Target, a polyketide cyclase: MAVLTVSTVVEAPAERVWELVGDFHALGDWHPHLPPSRLGNGLAGNAIGSVRVFELPDGVVLHETLLAYDDEARSYTYSFPDGTFHFDGYRATLRVTPVTELAASFVEWSVRYDIEAEHRKDSTERVHGVFTTGLAGLRERFAS

Starting design, a 66-residue minibinder: MLDLLIFFPDDDPDGPHWRPYIITDVNDPDNYGREEIKKEDGTPFTDEDVEELKKEFIKLYFKLKK

The two are predicted to dock like this:
Amino acid sequence: MAVLTVSTVVEAPAERVWELVGDFHALGDWHPHLPPSRLGNGLAGNAIGSVRVFELPDGVVLHETLLAYDDEARSYTYSFPDGTFHFDGYRATLRVTPVTELAASFVEWSVRYDIEAEHRKDSTERVHGVFTTGLAGLRERFAS
Amino acid sequence: MLDLLIFFPDDDPDGPHWRPYIITDVNDPDNYGREEIKKEDGTPFTDEDVEELKKEFIKLYFKLKK
Repeated sequence: MAVLTVSTVVEAPAERVWELVGDFHALGDWHPHLPPSRLGNGLAGNAIGSVRVFELPDGVVLHETLLAYDDEARSYTYSFPDGTFHFDGYRATLRVTPVTELAASFVEWSVRYDIEAEHRKDSTERVHGVFTTGLAGLRERFAS
Repeated sequence: MLDLLIFFPDDDPDGPHWRPYIITDVNDPDNYGREEIKKEDGTPFTDEDVEELKKEFIKLYFKLKK
């Protein structure tokens, strides 16, 4: 089992950052390298079991399912099917935590998974790139 | 950007441990665009060490911003 976390400071209050990133179906609206997603199964909003579908430029169709949503803790957890990018048991969490006494947030994007050694480097670099690019985009969006 | 990474290498005698990095170039974070953070004593990062590192990263961010 491997764990990967990418995190950064975003210069906005947690509620403002969460208004943007707390919509499970809006990831493509703020992530600079992901297209808009489509609804995959008729469950809209932040309903548990809702599916967002990405048609990626390389022809991969990614189905991501919302597993947990906590509006008060400003976090959600999602998965995709076993075997996607050679990952098994893929569970990712996005979390926005206020930086106490500052108009700023600590945003963390983490994932746990299993993967065979021969695919570990390439698949880990793929998800690391998605997380780093997304969080860098958030910093830029909220920069003064 | 703080980047926390755990691997479970097949032959690691100490088991999994955190390898924290600072990302210095978001366009190449896996090669030349990151720097590994190492403890002065060379010991593995514990979960407690990682939580302290997050606090130090936040302090550094605001110090350099001015």

The site spanned the target's strands and neighbouring helices. At the start, the binder's helix laid Phe57, Ile58, Tyr61 and Phe62 across a largely hydrophobic target patch that included Val9, Val99, Leu102 and Phe106. Binder Lys54 and Lys65 formed salt bridges with target Glu108 and Glu11, while a binder loop rested against target Glu125, His128 and Ala136. All structures and binding outcomes here were computed predictions, with nothing measured in an assay.

Each mutant was made from the best design up to that point, called the parent sequence, and compared with it.

With G33N, predicted binding went up. Neither glycine nor asparagine at this position in the binder's third strand made a lasting contact with the target, and binder Phe57 lost its packing against target Val9, so the contacts did not explain the gain. Replacing a flexible glycine may have steadied the strand. Asn33 was carried forward.

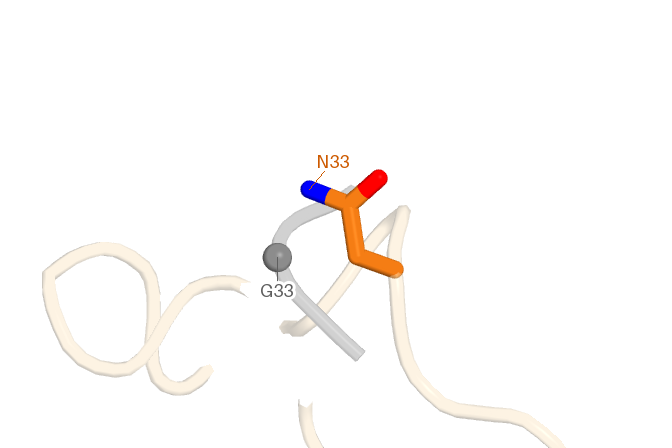
G33N, with no target residue near enough to draw; close-ups show the old side chain in gray, the new one in orange and any target residues in blue. Throughout, dashed lines are the polar contacts of just the one model drawn; the discussion ignores those that don't recur across predictions.

The V26D+P29D+F57L mutant's predicted engagement with the target faded sharply. In the binder's loop, Val26 had only grazed target Ala136 and Arg139, and Pro29 had no stable partner, whereas helix residue Phe57 had packed against target Thr8 and Phe106. The mutant could not be placed reliably on the target. Losing the aromatic ring was a plausible cause, but so was adding negative charge to the loop.

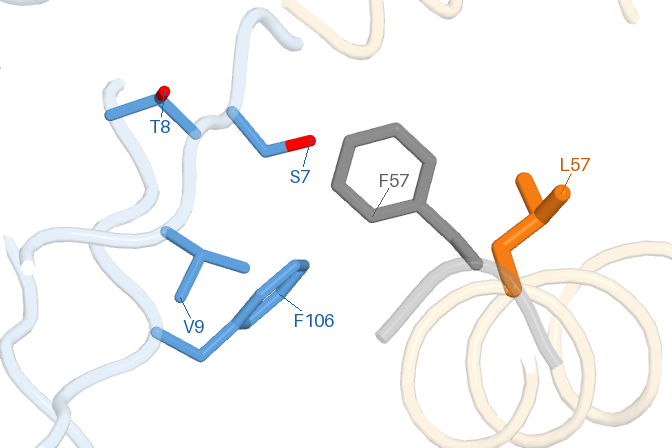
F57L beside target Ser7, Thr8, Val9 and Phe106.

After Y61L, the binder showed a large loss in predicted affinity relative to the parent sequence. Tyr61, on the binder's helix, had lain against target Val9 and Glu11 and hydrogen-bonded to that glutamate. With leucine, no convincing complex emerged. This lone substitution suggested that hydrophobicity was not enough at a spot suited to a broad ring with a polar tip.

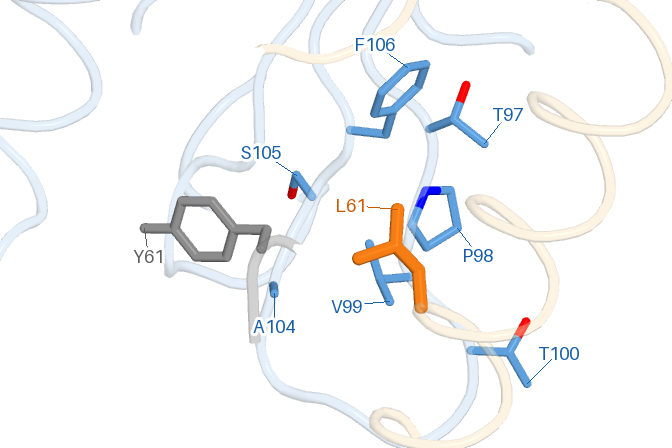
Y61L laid onto the earlier design's pose, with target residues including Val99, Ala104 and Phe106.

Judged against the parent sequence, the I6Y+R34S mutant's modelled hold was looser. In the binder's first strand, Tyr6 kept isoleucine's backbone hydrogen bond to target Thr5, and added packing there and a hydrogen bond to target Glu108. In the third strand, Ser34 gave up arginine's light touch on target His128. New contacts thus did not guarantee a better design, and the cause of the loss stayed unclear.

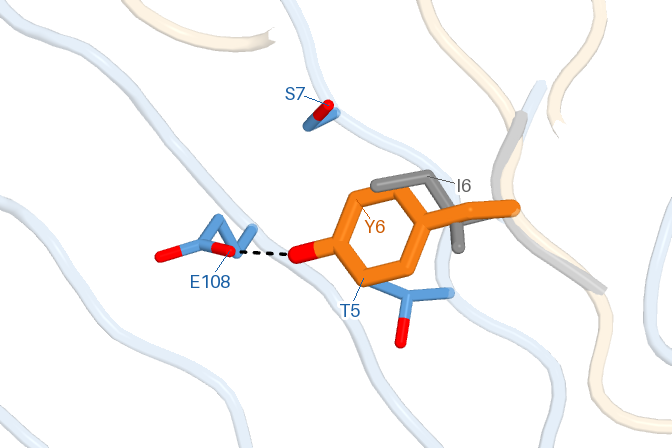
I6Y with target Thr5, Ser7 and Glu108.

The computed read on F7V+I23V+K54L was probably a large loss in affinity. Binder strand residue Phe7 had packed against target Leu4, and Ile23, in the next strand, had brushed target His128 and Thr132. On the binder's helix, Lys54 had leaned on target Phe106 and paired with Glu108. No dependable binding mode remained. Leucine cannot form that salt bridge, though the smaller strand side chains could also have contributed.

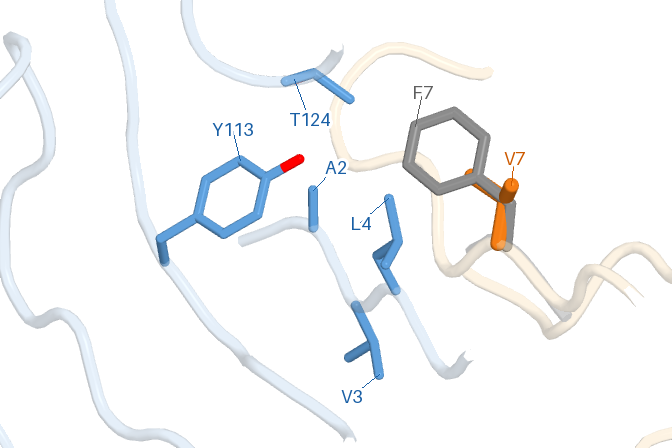
F7V superimposed on the earlier pose, with target Ala2, Val3, Leu4, Tyr113 and Thr124.

With L2N, predicted binding went down steeply. Leu2, in the binder's opening loop, had made a backbone hydrogen bond to target Thr8, and the mutant found no well-defined position on the target. Asparagine has the same backbone groups as leucine, so that contact offered little explanation.

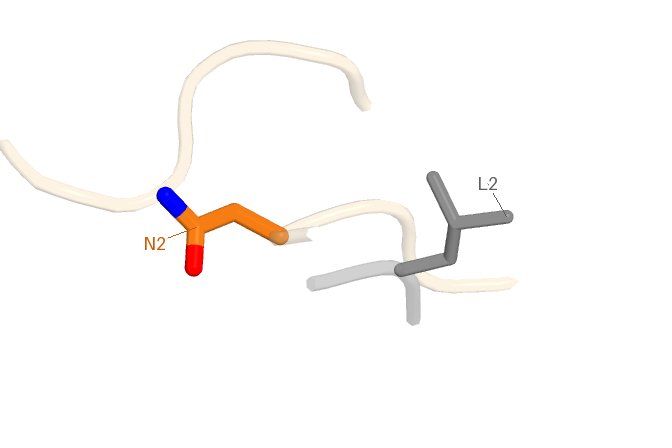
L2N laid onto the earlier pose, with no target residue within drawing range.

The L2P+P9M+D47E mutant's modelled engagement intensified. Binder Pro2 lost the hydrogen bond to target Thr8 and only skimmed Arg139, while binder helix position 47 stayed out of the interface. At the end of the first strand, where Pro9 had made no lasting contact, Met9 packed against target Val3 and paired with its backbone. Nearby, binder Phe8 met target Ala2, and binder Asp11 traded a salt bridge with target Arg120 for a backbone bond to target Met1.

Proline lacks the amide hydrogen used in strand pairing, so removing it at position 9 may have helped extend the pairing, although no mutant isolated that effect. All three substitutions entered the parent sequence.

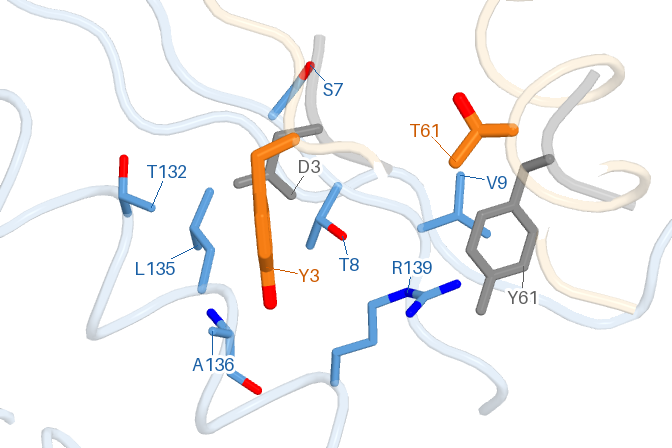

D3Y and Y61T with target residues including Thr8, Val9 and Arg139.Just before that mutant, and from the parent sequence carrying only G33N, came D3Y+F57Y+Y61T, after which the binder showed a large loss in predicted affinity. Binder strand residue Asp3 had packed against target Val6, hydrogen-bonded to Thr8 and formed a salt bridge with Arg139. The substitutions removed that charge, added a hydroxyl to the ring facing target Thr8 and Phe106, and shortened the side chain serving target Val9 and Glu11. Any of these might explain why no reliable complex formed. The design continued from G33N+L2P+P9M+D47E.



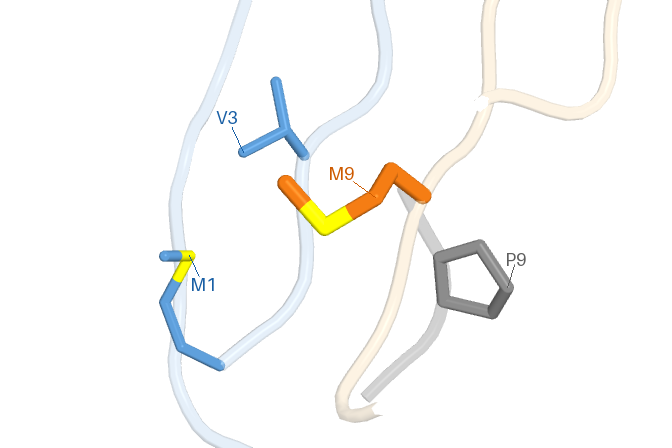
P9M with target Met1 and Val3.

Judged against that new parent sequence, the I23V+I58Q mutant's predicted hold was looser. Binder Val23 lost isoleucine's faint contact with target His128 and Thr132. On the helix, Gln58 still packed against target Val99 and Phe106 and also reached Val9, while binder contacts elsewhere moved from target Ala2 and Thr8 toward His128. Burying a polar amide in a hydrophobic patch may have been costly, but its effect could not be separated from that of I23V.

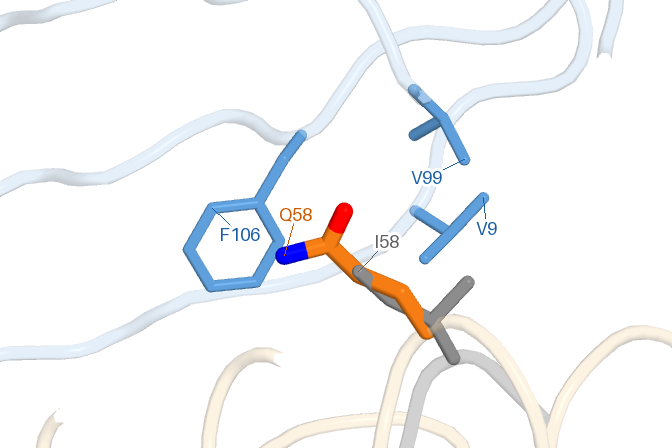
I58Q among target Val9, Val99 and Phe106.

The computed read on D3E+Y61M was probably a loss in affinity. Binder Glu3 kept a backbone hydrogen bond to target Thr8 but lost aspartate's interactions with Arg139, despite carrying the same charge. Binder Met61 retained packing on target Val9 but not tyrosine's contacts with Glu11. Both substitutions gave up a polar partner, which plausibly accounted for the decline.

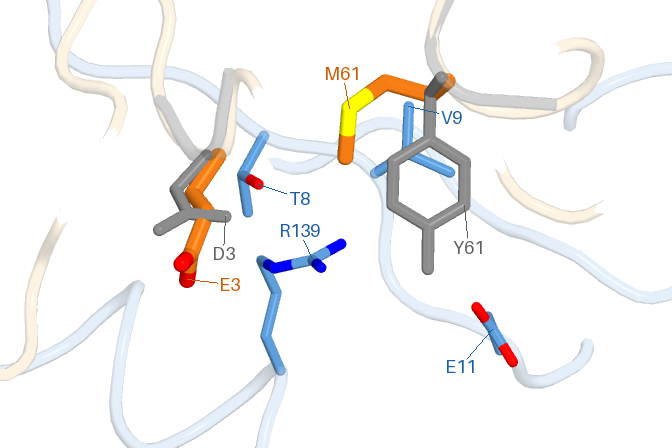
D3E+Y61M with target Thr8, Val9, Glu11 and Arg139.

With L4S+L5T+D11L, predicted binding fell a long way. In the binder's first strand, Leu4 had packed against target Thr8 and Thr132, and Leu5 had paired with the backbone of target Ser7. Binder loop residue Asp11 had bonded to target Met1. The mutant had no trustworthy placement, perhaps because small polar side chains supported the strand less well, although D11L could have shared the blame.

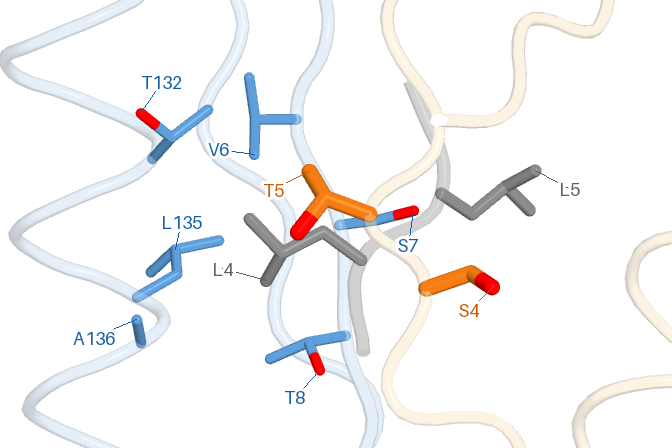
L4S+L5T laid onto the earlier pose, with target residues including Ser7, Thr8 and Thr132.

The L4I+R34H mutant's predicted engagement faded. Binder Ile4 kept leucine's contact with target Thr8 but not Thr132, and binder His34 did not replace arginine's salt bridge with target Glu125. Side-chain shape at one position and charge or reach at the other may both have mattered.

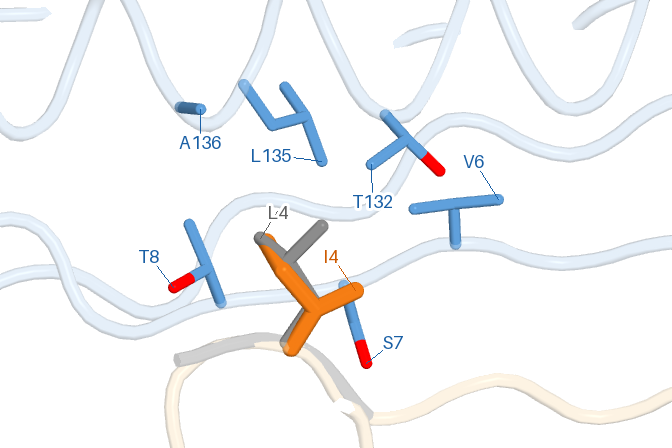
L4I near target Val6, Ser7, Thr8, Thr132, Leu135 and Ala136.

After F7K+D25N, the binder showed a gain in predicted affinity over the parent sequence. Binder Phe7 had packed against target Thr5 and paired with its backbone, whereas Lys7 only brushed target Val3 and Thr124. Binder loop position 25 had no stable contact either way. The strand pairing slid by a residue, placing binder Ile6 opposite target Thr5, and binder Pro2 and Asp3 formed new hydrogen bonds to target Thr8. The benefit may have come from this rearrangement more than from lysine's own contacts. Both substitutions were kept.

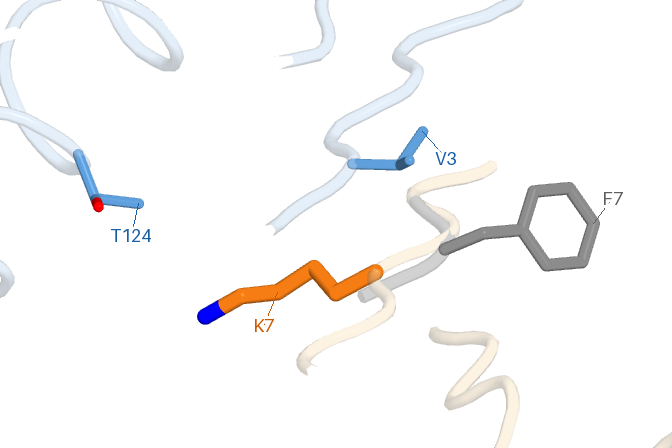
F7K with the old binder laid onto the new pose, beside target Val3 and Thr124.

Judged against the updated parent sequence, the P20A+R34M+E40P mutant's modelled hold was looser. Binder positions 20, in a strand, and 40, in a loop, made no lasting target contact before or after. Binder Met34 merely grazed target His128, to which arginine had hydrogen-bonded, and the newly formed bonds to target Thr8 gave way to the earlier arrangement. Losing arginine's polar group may have hurt, as may moving prolines within the fold.

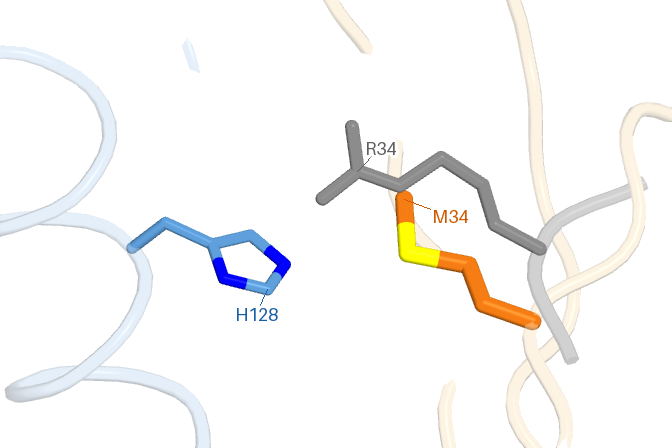
R34M next to target His128.

The computed read on F62L was probably a large loss in affinity. Phe62, on the binder's helix, had rested on target Val9 and Leu102. Leucine held neither, the binder shifted, and its Pro2 and Asp3 lost contacts with the target's strand. The larger ring apparently helped anchor the whole binding mode.

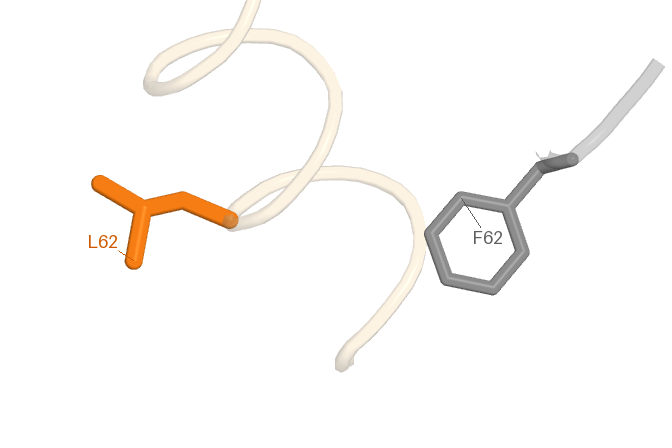
F62L with the old binder laid onto the new pose and no target residue close enough to draw.

With M1W+W18I, predicted binding went down. At the binder's tip, Trp1 still packed against target Arg139 but lacked methionine's backbone hydrogen bond to it. Binder loop residue Ile18 lost tryptophan's packing on target Val3. A salt bridge gained between binder Arg34 and target Glu125 evidently did not compensate.

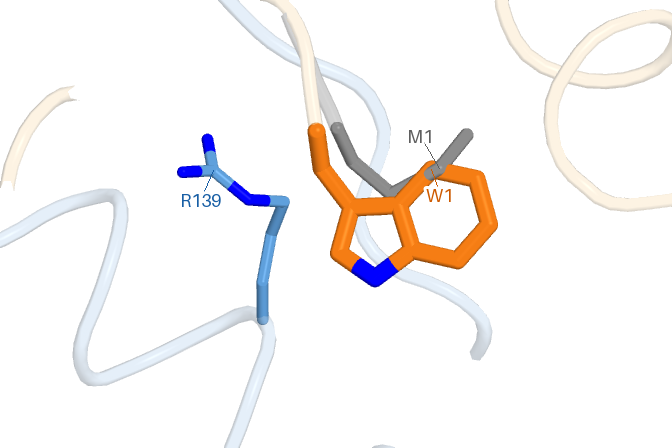
M1W beside target Arg139.

The best design overall carried L2P+F7K+P9M+D25N+G33N+D47E. It was predicted to bind far better than the starting design, with a confidently modelled interface.

Its sequence: MPDLLIKFMDDDPDGPHWRPYIITNVNDPDNYNREEIKKEDGTPFTEEDVEELKKEFIKLYFKLKK

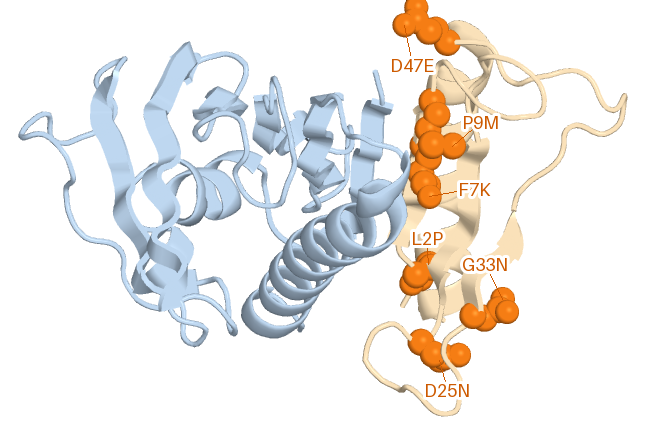
The whole final complex, with the target in pale blue, the binder in pale orange and side chains that differ from the start as orange spheres.

The predictions favored a binder that gripped this target with both a helix and a strand. On the helix, the clearest requirements were aromatic: Tyr61 against target Val9 and Glu11, and Phe62 against target Val9 and Leu102. Leucine alone at either position was very damaging. Binder Phe57 and Ile58 supplied hydrophobic packing around target Phe106, and binder Lys54 and Lys65 matched target Glu108 and Glu11, though none of these was tested alone.

Along the strand, the favored design paired the backbones of binder Leu4, Ile6, Phe8 and Asp10 with target Ser7, Thr5, Val3 and Met1. It had no proline at position 9, kept a short acidic Asp3 for target Arg139, and kept a long polar Arg34 near target His128, preferences inferred from combined substitutions. The predictions argued against asparagine at binder position 2 and against shrinking the helix aromatics, and more tentatively against polar replacements for binder Leu4, Leu5 or Ile58.